A nanobody against a Campylobacter ureolyticus phage head closure protein

The starting nanobody covered a surface of strands and adjoining loops on the phage head closure protein of Campylobacter ureolyticus, where hydrophobic side chains lay among charged ones. Nothing here was measured: every structure and outcome was computed.

Target sequence: MRVGKLRHRIEIYKFDEIFNEYGEAELKEVFVKKIWAFMDAIKGDEKYINDKQMSEVDYKFEIRFLKNLDESYFIKFKDKIFDIKSVINPYEKNERLLLNCTQRKRDYK

Starting binder: QVQLVESGGGLVQAGGSLRLSCAASGSLLRYRIVGWYRQAPGKQRELVAAILSSRVILYADSVKGRFTLSRDNAKNTVYLQMNSLKPEDTAVYYCNVYGEESYWGQGTQVTVSS

The two are predicted to dock like this:
Amino acid sequence: MRVGKLRHRIEIYKFDEIFNEYGEAELKEVFVKKIWAFMDAIKGDEKYINDKQMSEVDYKFEIRFLKNLDESYFIKFKDKIFDIKSVINPYEKNERLLLNCTQRKRDYK
Amino acid sequence: QVQLVESGGGLVQAGGSLRLSCAASGSLLRYRIVGWYRQAPGKQRELVAAILSSRVILYADSVKGRFTLSRDNAKNTVYLQMNSLKPEDTAVYYCNVYGEESYWGQGTQVTVSS
Repeated sequence: MRVGKLRHRIEIYKFDEIFNEYGEAELKEVFVKKIWAFMDAIKGDEKYINDKQMSEVDYKFEIRFLKNLDESYFIKFKDKIFDIKSVINPYEKNERLLLNCTQRKRDYK
Repeated sequence: QVQLVESGGGLVQAGGSLRLSCAASGSLLRYRIVGWYRQAPGKQRELVAAILSSRVILYADSVKGRFTLSRDNAKNTVYLQMNSLKPEDTAVYYCNVYGEESYWGQGTQVTVSS
């Protein structure tokens, strides 16, 4: 464990097309896998900085390398959904991925 | 409640173009996952294109390169630009907002004559 940071179990999801009992297509959130991630929050009073990247991103996740992960996937963690804005493979070494994410807004009732 | 008003359907010759619009009230589409679906007579409804809240756009293979989905946040409207239309694109097209409660428009007919 990195000093000063906690590892968290996050769930990676994607959208897929499914068919209901009438054969009609619908989008469904499909579980892909559960993985350890380091997580940095950028919201509120904890991460107040003037970096443009930080102002556009709510959270950053660091995970081990996963093939074919891109911005069409999203993360679920503690009843929140995080949409991936960018996936960075440092130096193209396929060792780890840095995920810059925004928290998905809730629908109003 | 989300209310969706679709427009832009009609009759067009093969090779032609149409632009479908889906205007929303009751929710801002910029924060929603919005999809276009179509259903031809006697066939199952199929996904045509969807814009995710991350702004990633998914297209069905059958429409890639011909259809373009876009969103105008100022007008709270999603568009489906359909180019190089084929008779097999003939269907009722539906706008959908994804969620635990799914919202659908009434549909707009697109007819492509040969």

Numbering is sequential along each chain, with no antibody scheme. Every change was to the binder, made on the best design so far.

1. The first variant combined R30->W, R32->P and I33->Y in CDR1 with S53->R in CDR2. R30 had no steady contact, R32 formed a salt bridge with target D107, I33 lay against target F15, and S53 hydrogen-bonded to target D83 and R104. Given these changes, the binder was predicted to bind far better, and all were kept. In a shifted pose, W30 met target K105, D107 and Y108, P32 met target F15 and R104, and Y33 added a hydrogen bond to the target's L27 backbone. R53 paired with target E56 and D83, despite the like charge of R104 nearby. Added aromatic surface and charge pairing probably helped, though no change was isolated.

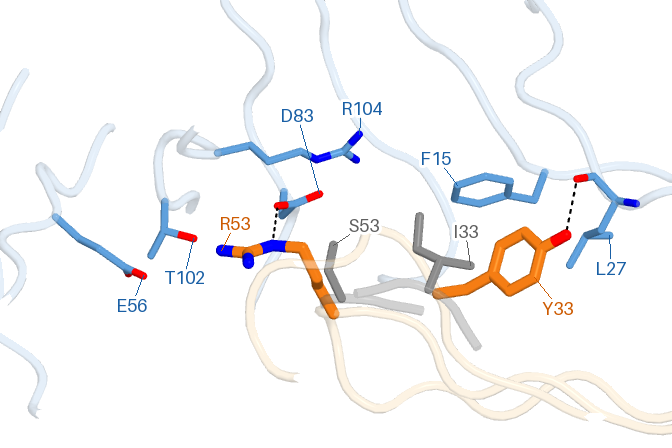
S53->R and I33->Y near target F15, L27, E56 and D83, with old side chains gray, new ones orange and target residues blue. Only one of the repeated predictions is pictured each time, with dashes for its possible hydrogen bonds; some don't hold up in repeat predictions, and the text doesn't count them.

2. Next came L29->P, Y31->F, L52->G and Y103->K. Y31 touched target D107, L52 rested on target F15 and S72, and the others had no steady partner. This binder was predicted to stick far worse than the best design so far. No reliable pose emerged; glycine may have left F15 uncovered.

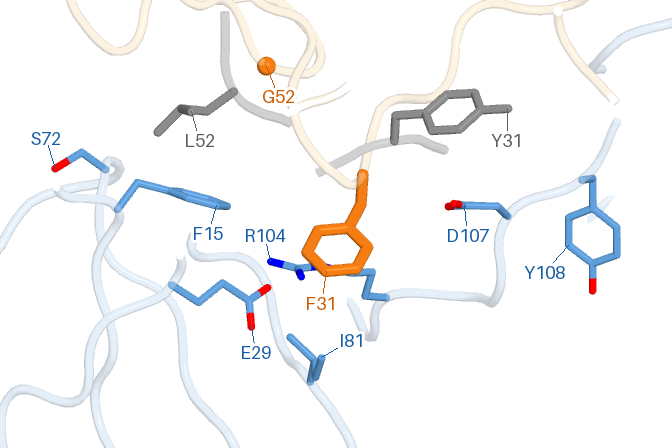
Y31->F and L52->G, laid onto the earlier pose, near target F15, S72 and D107.

3. This variant carried P32->Y, Y33->F, S54->F and E100->D. P32 contacted target F15 and R104, Y33 and S54 hydrogen-bonded to the target backbone at L27 and E71 respectively, and CDR3's E100 grazed target D107. Its computed affinity was much lower. The pose moved, and although the new rings found packing partners, both hydrogen bonds and the salt bridge from R53 to target D83 disappeared. Extra packing apparently could not replace them.

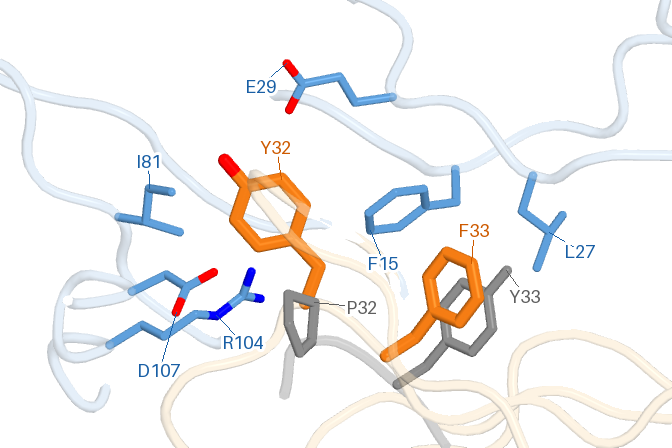
P32->Y and Y33->F near target F15, L27, I81 and R104.

4. In CDR3, Y98->M, G99->Y and E100->K replaced a ring lying against target F15, K28 and E29, and two residues that brushed target D107. The variant was modelled as a severely compromised binder. Its placement was uncertain, but methionine may have been a poor substitute for the flat ring.

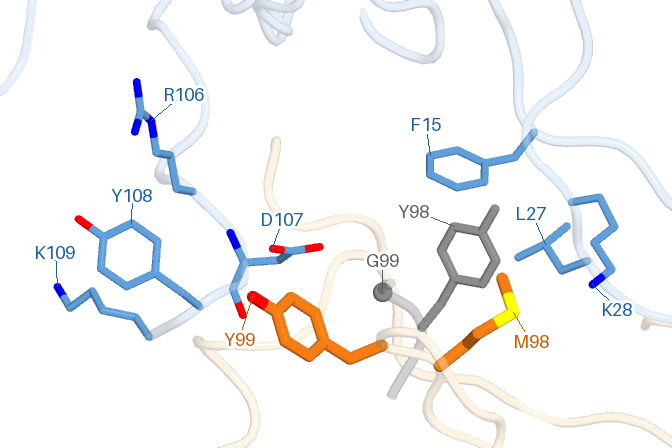
Y98->M and G99->Y near target F15, K28 and D107.

5. G26->L and S27->T altered CDR1 residues without steady contacts, while P32->R restored the starting residue where proline touched target F15 and R104. The predicted consequence was a gain in binding, and this became the best design so far. R32 now lay along target F15, F74 and I81 and formed a salt bridge with target E29. T27 met target I49, and L26 made only glancing contacts. Arginine plausibly suited this pocket by pairing a long hydrocarbon stem with a charged tip.

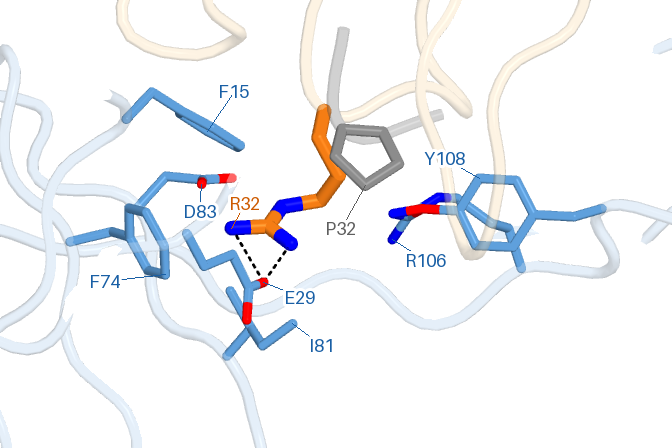
P32->R near target F15, E29, F74 and I81.

6. T27->V, Y31->R and R32->K altered the contact with target I49, a position without a steady partner, and the arginine paired with target E29. This binder fell far short of the best design so far in predicted binding. It had no dependable pose; lysine kept the charge but perhaps lacked arginine's reach and flat tip.

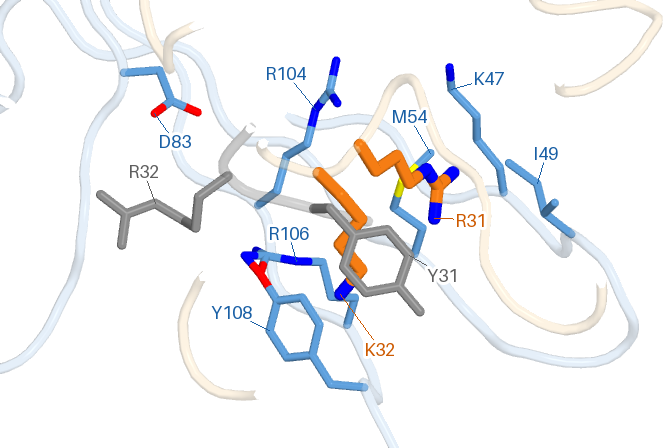
R32->K and Y31->R, laid onto the earlier pose, near target M54, D83 and R104.

7. The changes were L29->E, W30->R and Y33->V. L29 and W30 both touched target M54, W30 also reached target R106 and Y108, and Y33 held target F15 and L27. With them, the binder was expected to bind far worse. V33 retained F15 but lost L27 and the hydrogen bond, while R30 sat near target K52. Lost anchoring and charge repulsion were plausible causes.

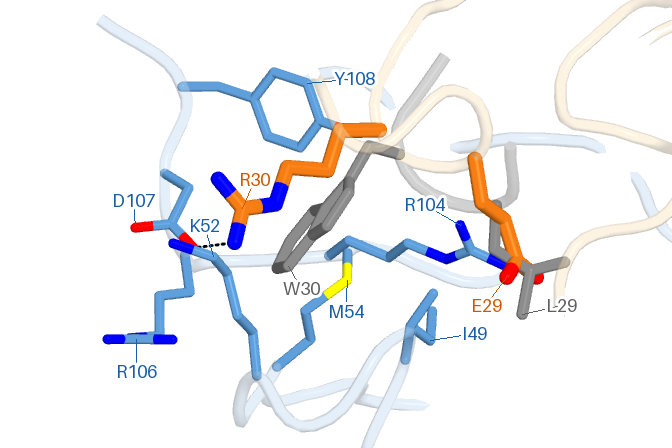
W30->R and L29->E near target I49, K52 and M54.

8. W30->F, R32->Y and S54->V replaced the residues engaging target M54, E29 and the E71 backbone, respectively. The binder bearing them was predicted to hold on far more weakly. No trustworthy pose resulted; tyrosine could not supply the salt bridge, nor valine a side-chain hydrogen bond, which may have mattered.

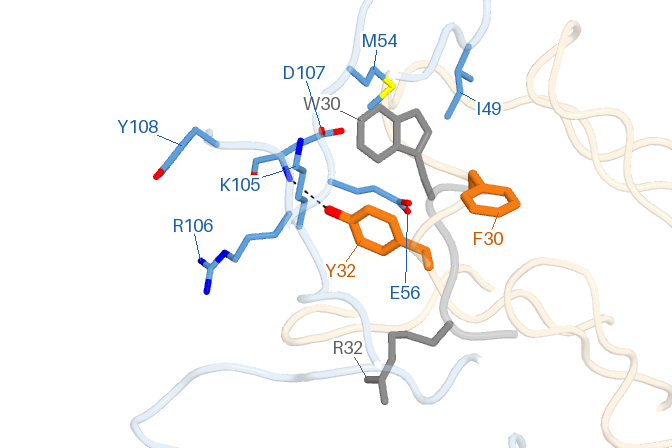
R32->Y and W30->F near target M54, E56, R106 and Y108.

9. L52->I and Y98->W changed residues resting on target F15, while S102->N changed one skimming target E26. Predicted affinity dropped sharply. The pose was unresolved, but the fit around F15 may have been sensitive to side-chain shape.

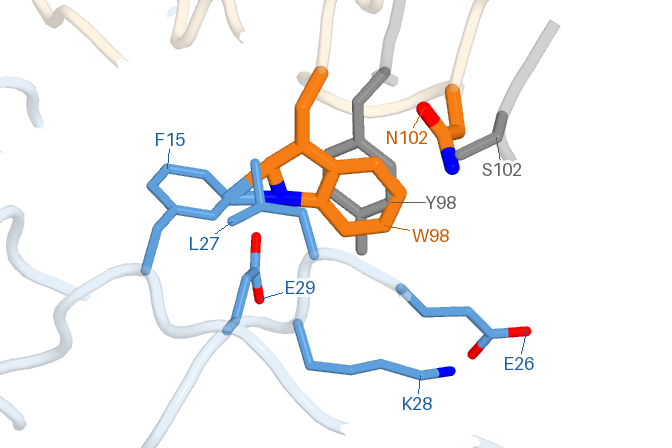
Y98->W and S102->N near target F15, E26 and K28.

10. Y31->P, R32->N and L58->T came together. Y31 had no steady contact, R32 filled the pocket by target E29, and L58 leaned on target L27. In the model, this variant behaved as a much poorer binder. The pose shifted: N32 kept target F15 and hydrogen-bonded to target R104, but lost the rest of the pocket, and T58 lost contact. The shorter side chains probably could not span those gaps.

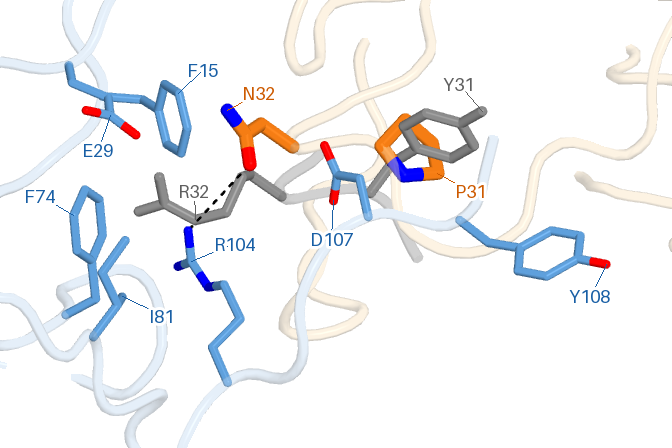
R32->N and Y31->P near target F15, E29 and R104.

11. L29->N, Y33->W and R53->W replaced the partners of target M54, L27 and D83, respectively. The computed result was a large loss of binding. No convincing pose remained; the tryptophans may have crowded the interface while removing the salt bridge to D83.

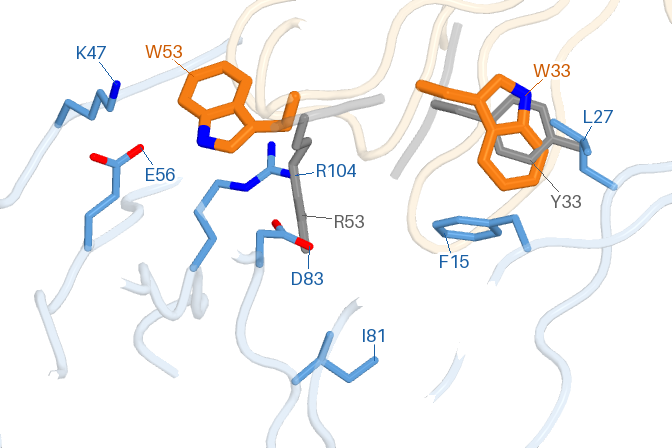
R53->W and Y33->W near target F15, L27 and D83.

12. W30->E, R32->I and R53->E replaced the ring on target M54 and the arginines paired with target E29 and D83. This binder was predicted to underperform the best design so far by a wide margin. Its pose was uncertain, but glutamate facing D83 would likely have turned attraction into repulsion.

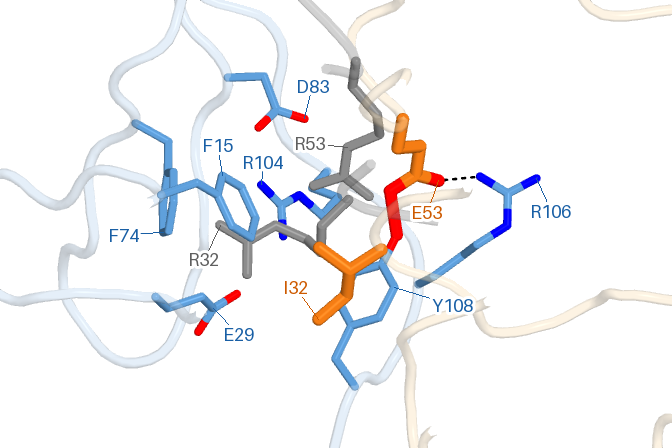
R32->I and R53->E near target E29, F74 and D83.

13. Y33->E and L52->K changed neighbors of target F15, and V56->I changed a residue against target E71 and S72. So altered, the binder was expected to bind much more poorly. It found no reliable pose, perhaps because burying charges against an aromatic ring was costly.

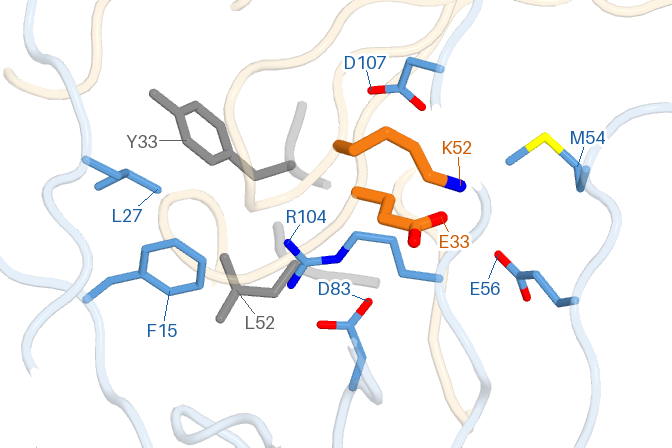
Y33->E and L52->K near target F15 and L27.

14. This variant joined L26->G, L29->E, W30->I and G99->Y. L26 grazed target N50 and K52, L29 and W30 shared target M54, and G99 had no steady contact. It was predicted to stick about as well as the best design so far, and was not kept. I30 still covered M54, the binder's E29 backbone hydrogen-bonded to target R104, and Y99 brushed target R106. A smaller hydrophobic residue seemed acceptable at 30, although the other changes may have compensated.

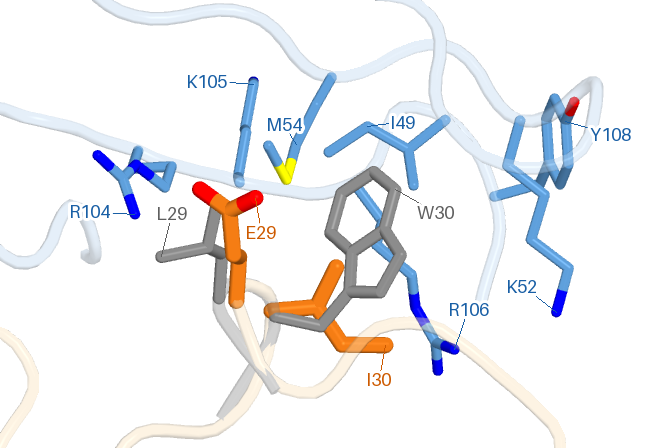
W30->I and L29->E near target M54, R104 and R106.

15. L26->G, R55->G and G99->Y involved one residue skimming target N50 and K52 and two without steady partners. The computed affinity was higher, and all three were carried forward. Neither glycine made steady contact, and Y99 only grazed target I81 and K109. Elsewhere, W30 gained target R104 and K105, E100 formed a salt bridge with target K109, and T27 left target I49. The benefit was perhaps indirect, through loops settling differently.

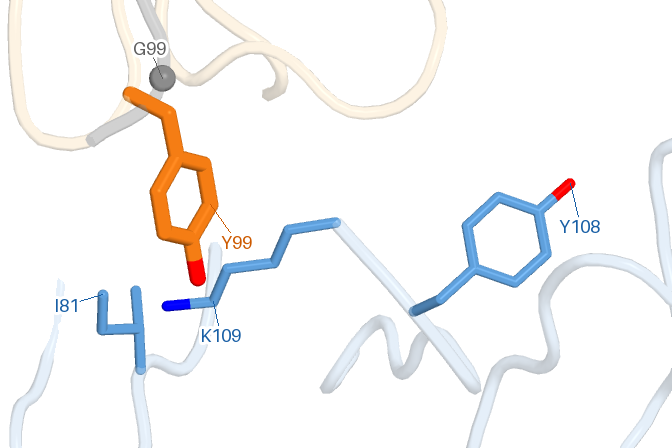
G99->Y near target I81, Y108 and K109.

16. Y33->F, L52->P and Y99->F altered the hydrogen-bond partner of target L27, the leucine on target F15 and S72, and the ring brushing target I81. This variant was modelled as a far weaker binder. No dependable pose emerged; the missing hydroxyl at 33 or a proline-distorted CDR2 could have been responsible.

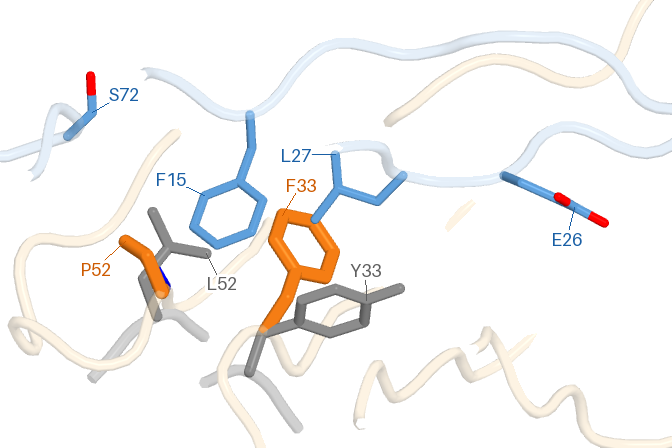
Y33->F and L52->P near target F15, L27 and S72.

17. W30->R, R53->S and Y99->G restored starting residues. W30 spanned target M54 and a basic stretch around R106, R53 paired with target D83, and Y99 made light contacts. The predicted effect on binding was a heavy loss. The pose was unresolved, but removing the salt bridge and placing arginine among positive charges probably hurt.

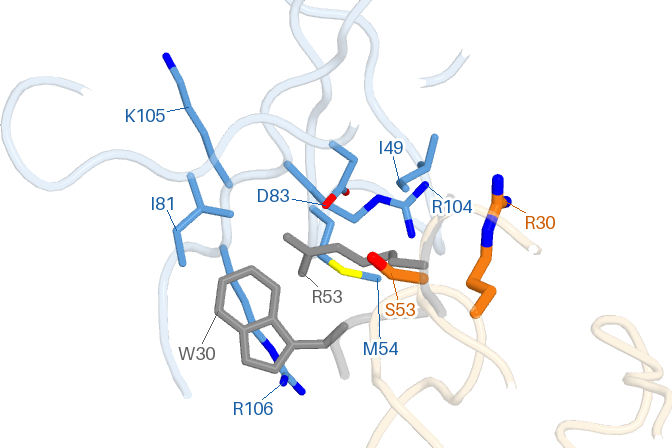
W30->R and R53->S, laid onto the earlier pose, near target M54, D83 and R106.

Variant 15 was the best overall, with a confidently modelled interface and far better predicted binding than the start. It retained S27->T, R30->W, I33->Y, S53->R, R55->G and G99->Y.

Final binder: QVQLVESGGGLVQAGGSLRLSCAASGTLLWYRYVGWYRQAPGKQRELVAAILRSGVILYADSVKGRFTLSRDNAKNTVYLQMNSLKPEDTAVYYCNVYYEESYWGQGTQVTVSS

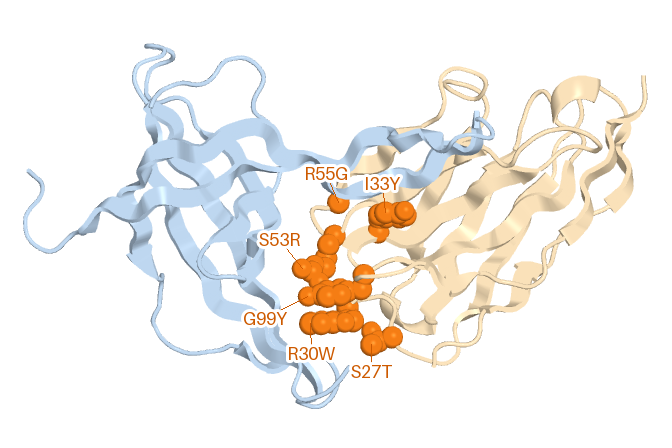
The final complex, with the target pale blue, the binder pale orange and side chains differing from the start as orange spheres.

Because changes always came in groups, preferences at single positions remain inferences. The predictions favor surrounding target F15 with binder R32, Y33, L52 and Y98. Tyrosine at 33 offers both a ring and a hydrogen bond to the target's L27 backbone, and serine at 54 offers a hydrogen bond to its E71 backbone. They also favor arginines at 32 and 53, facing target E29 and D83, and a hydrophobic residue at 30 against target M54, with tryptophan in the best design. They argue against burying charges or reshaping the packing at F15, removing those hydrogen bonds or salt bridges, and putting a charged residue at 30.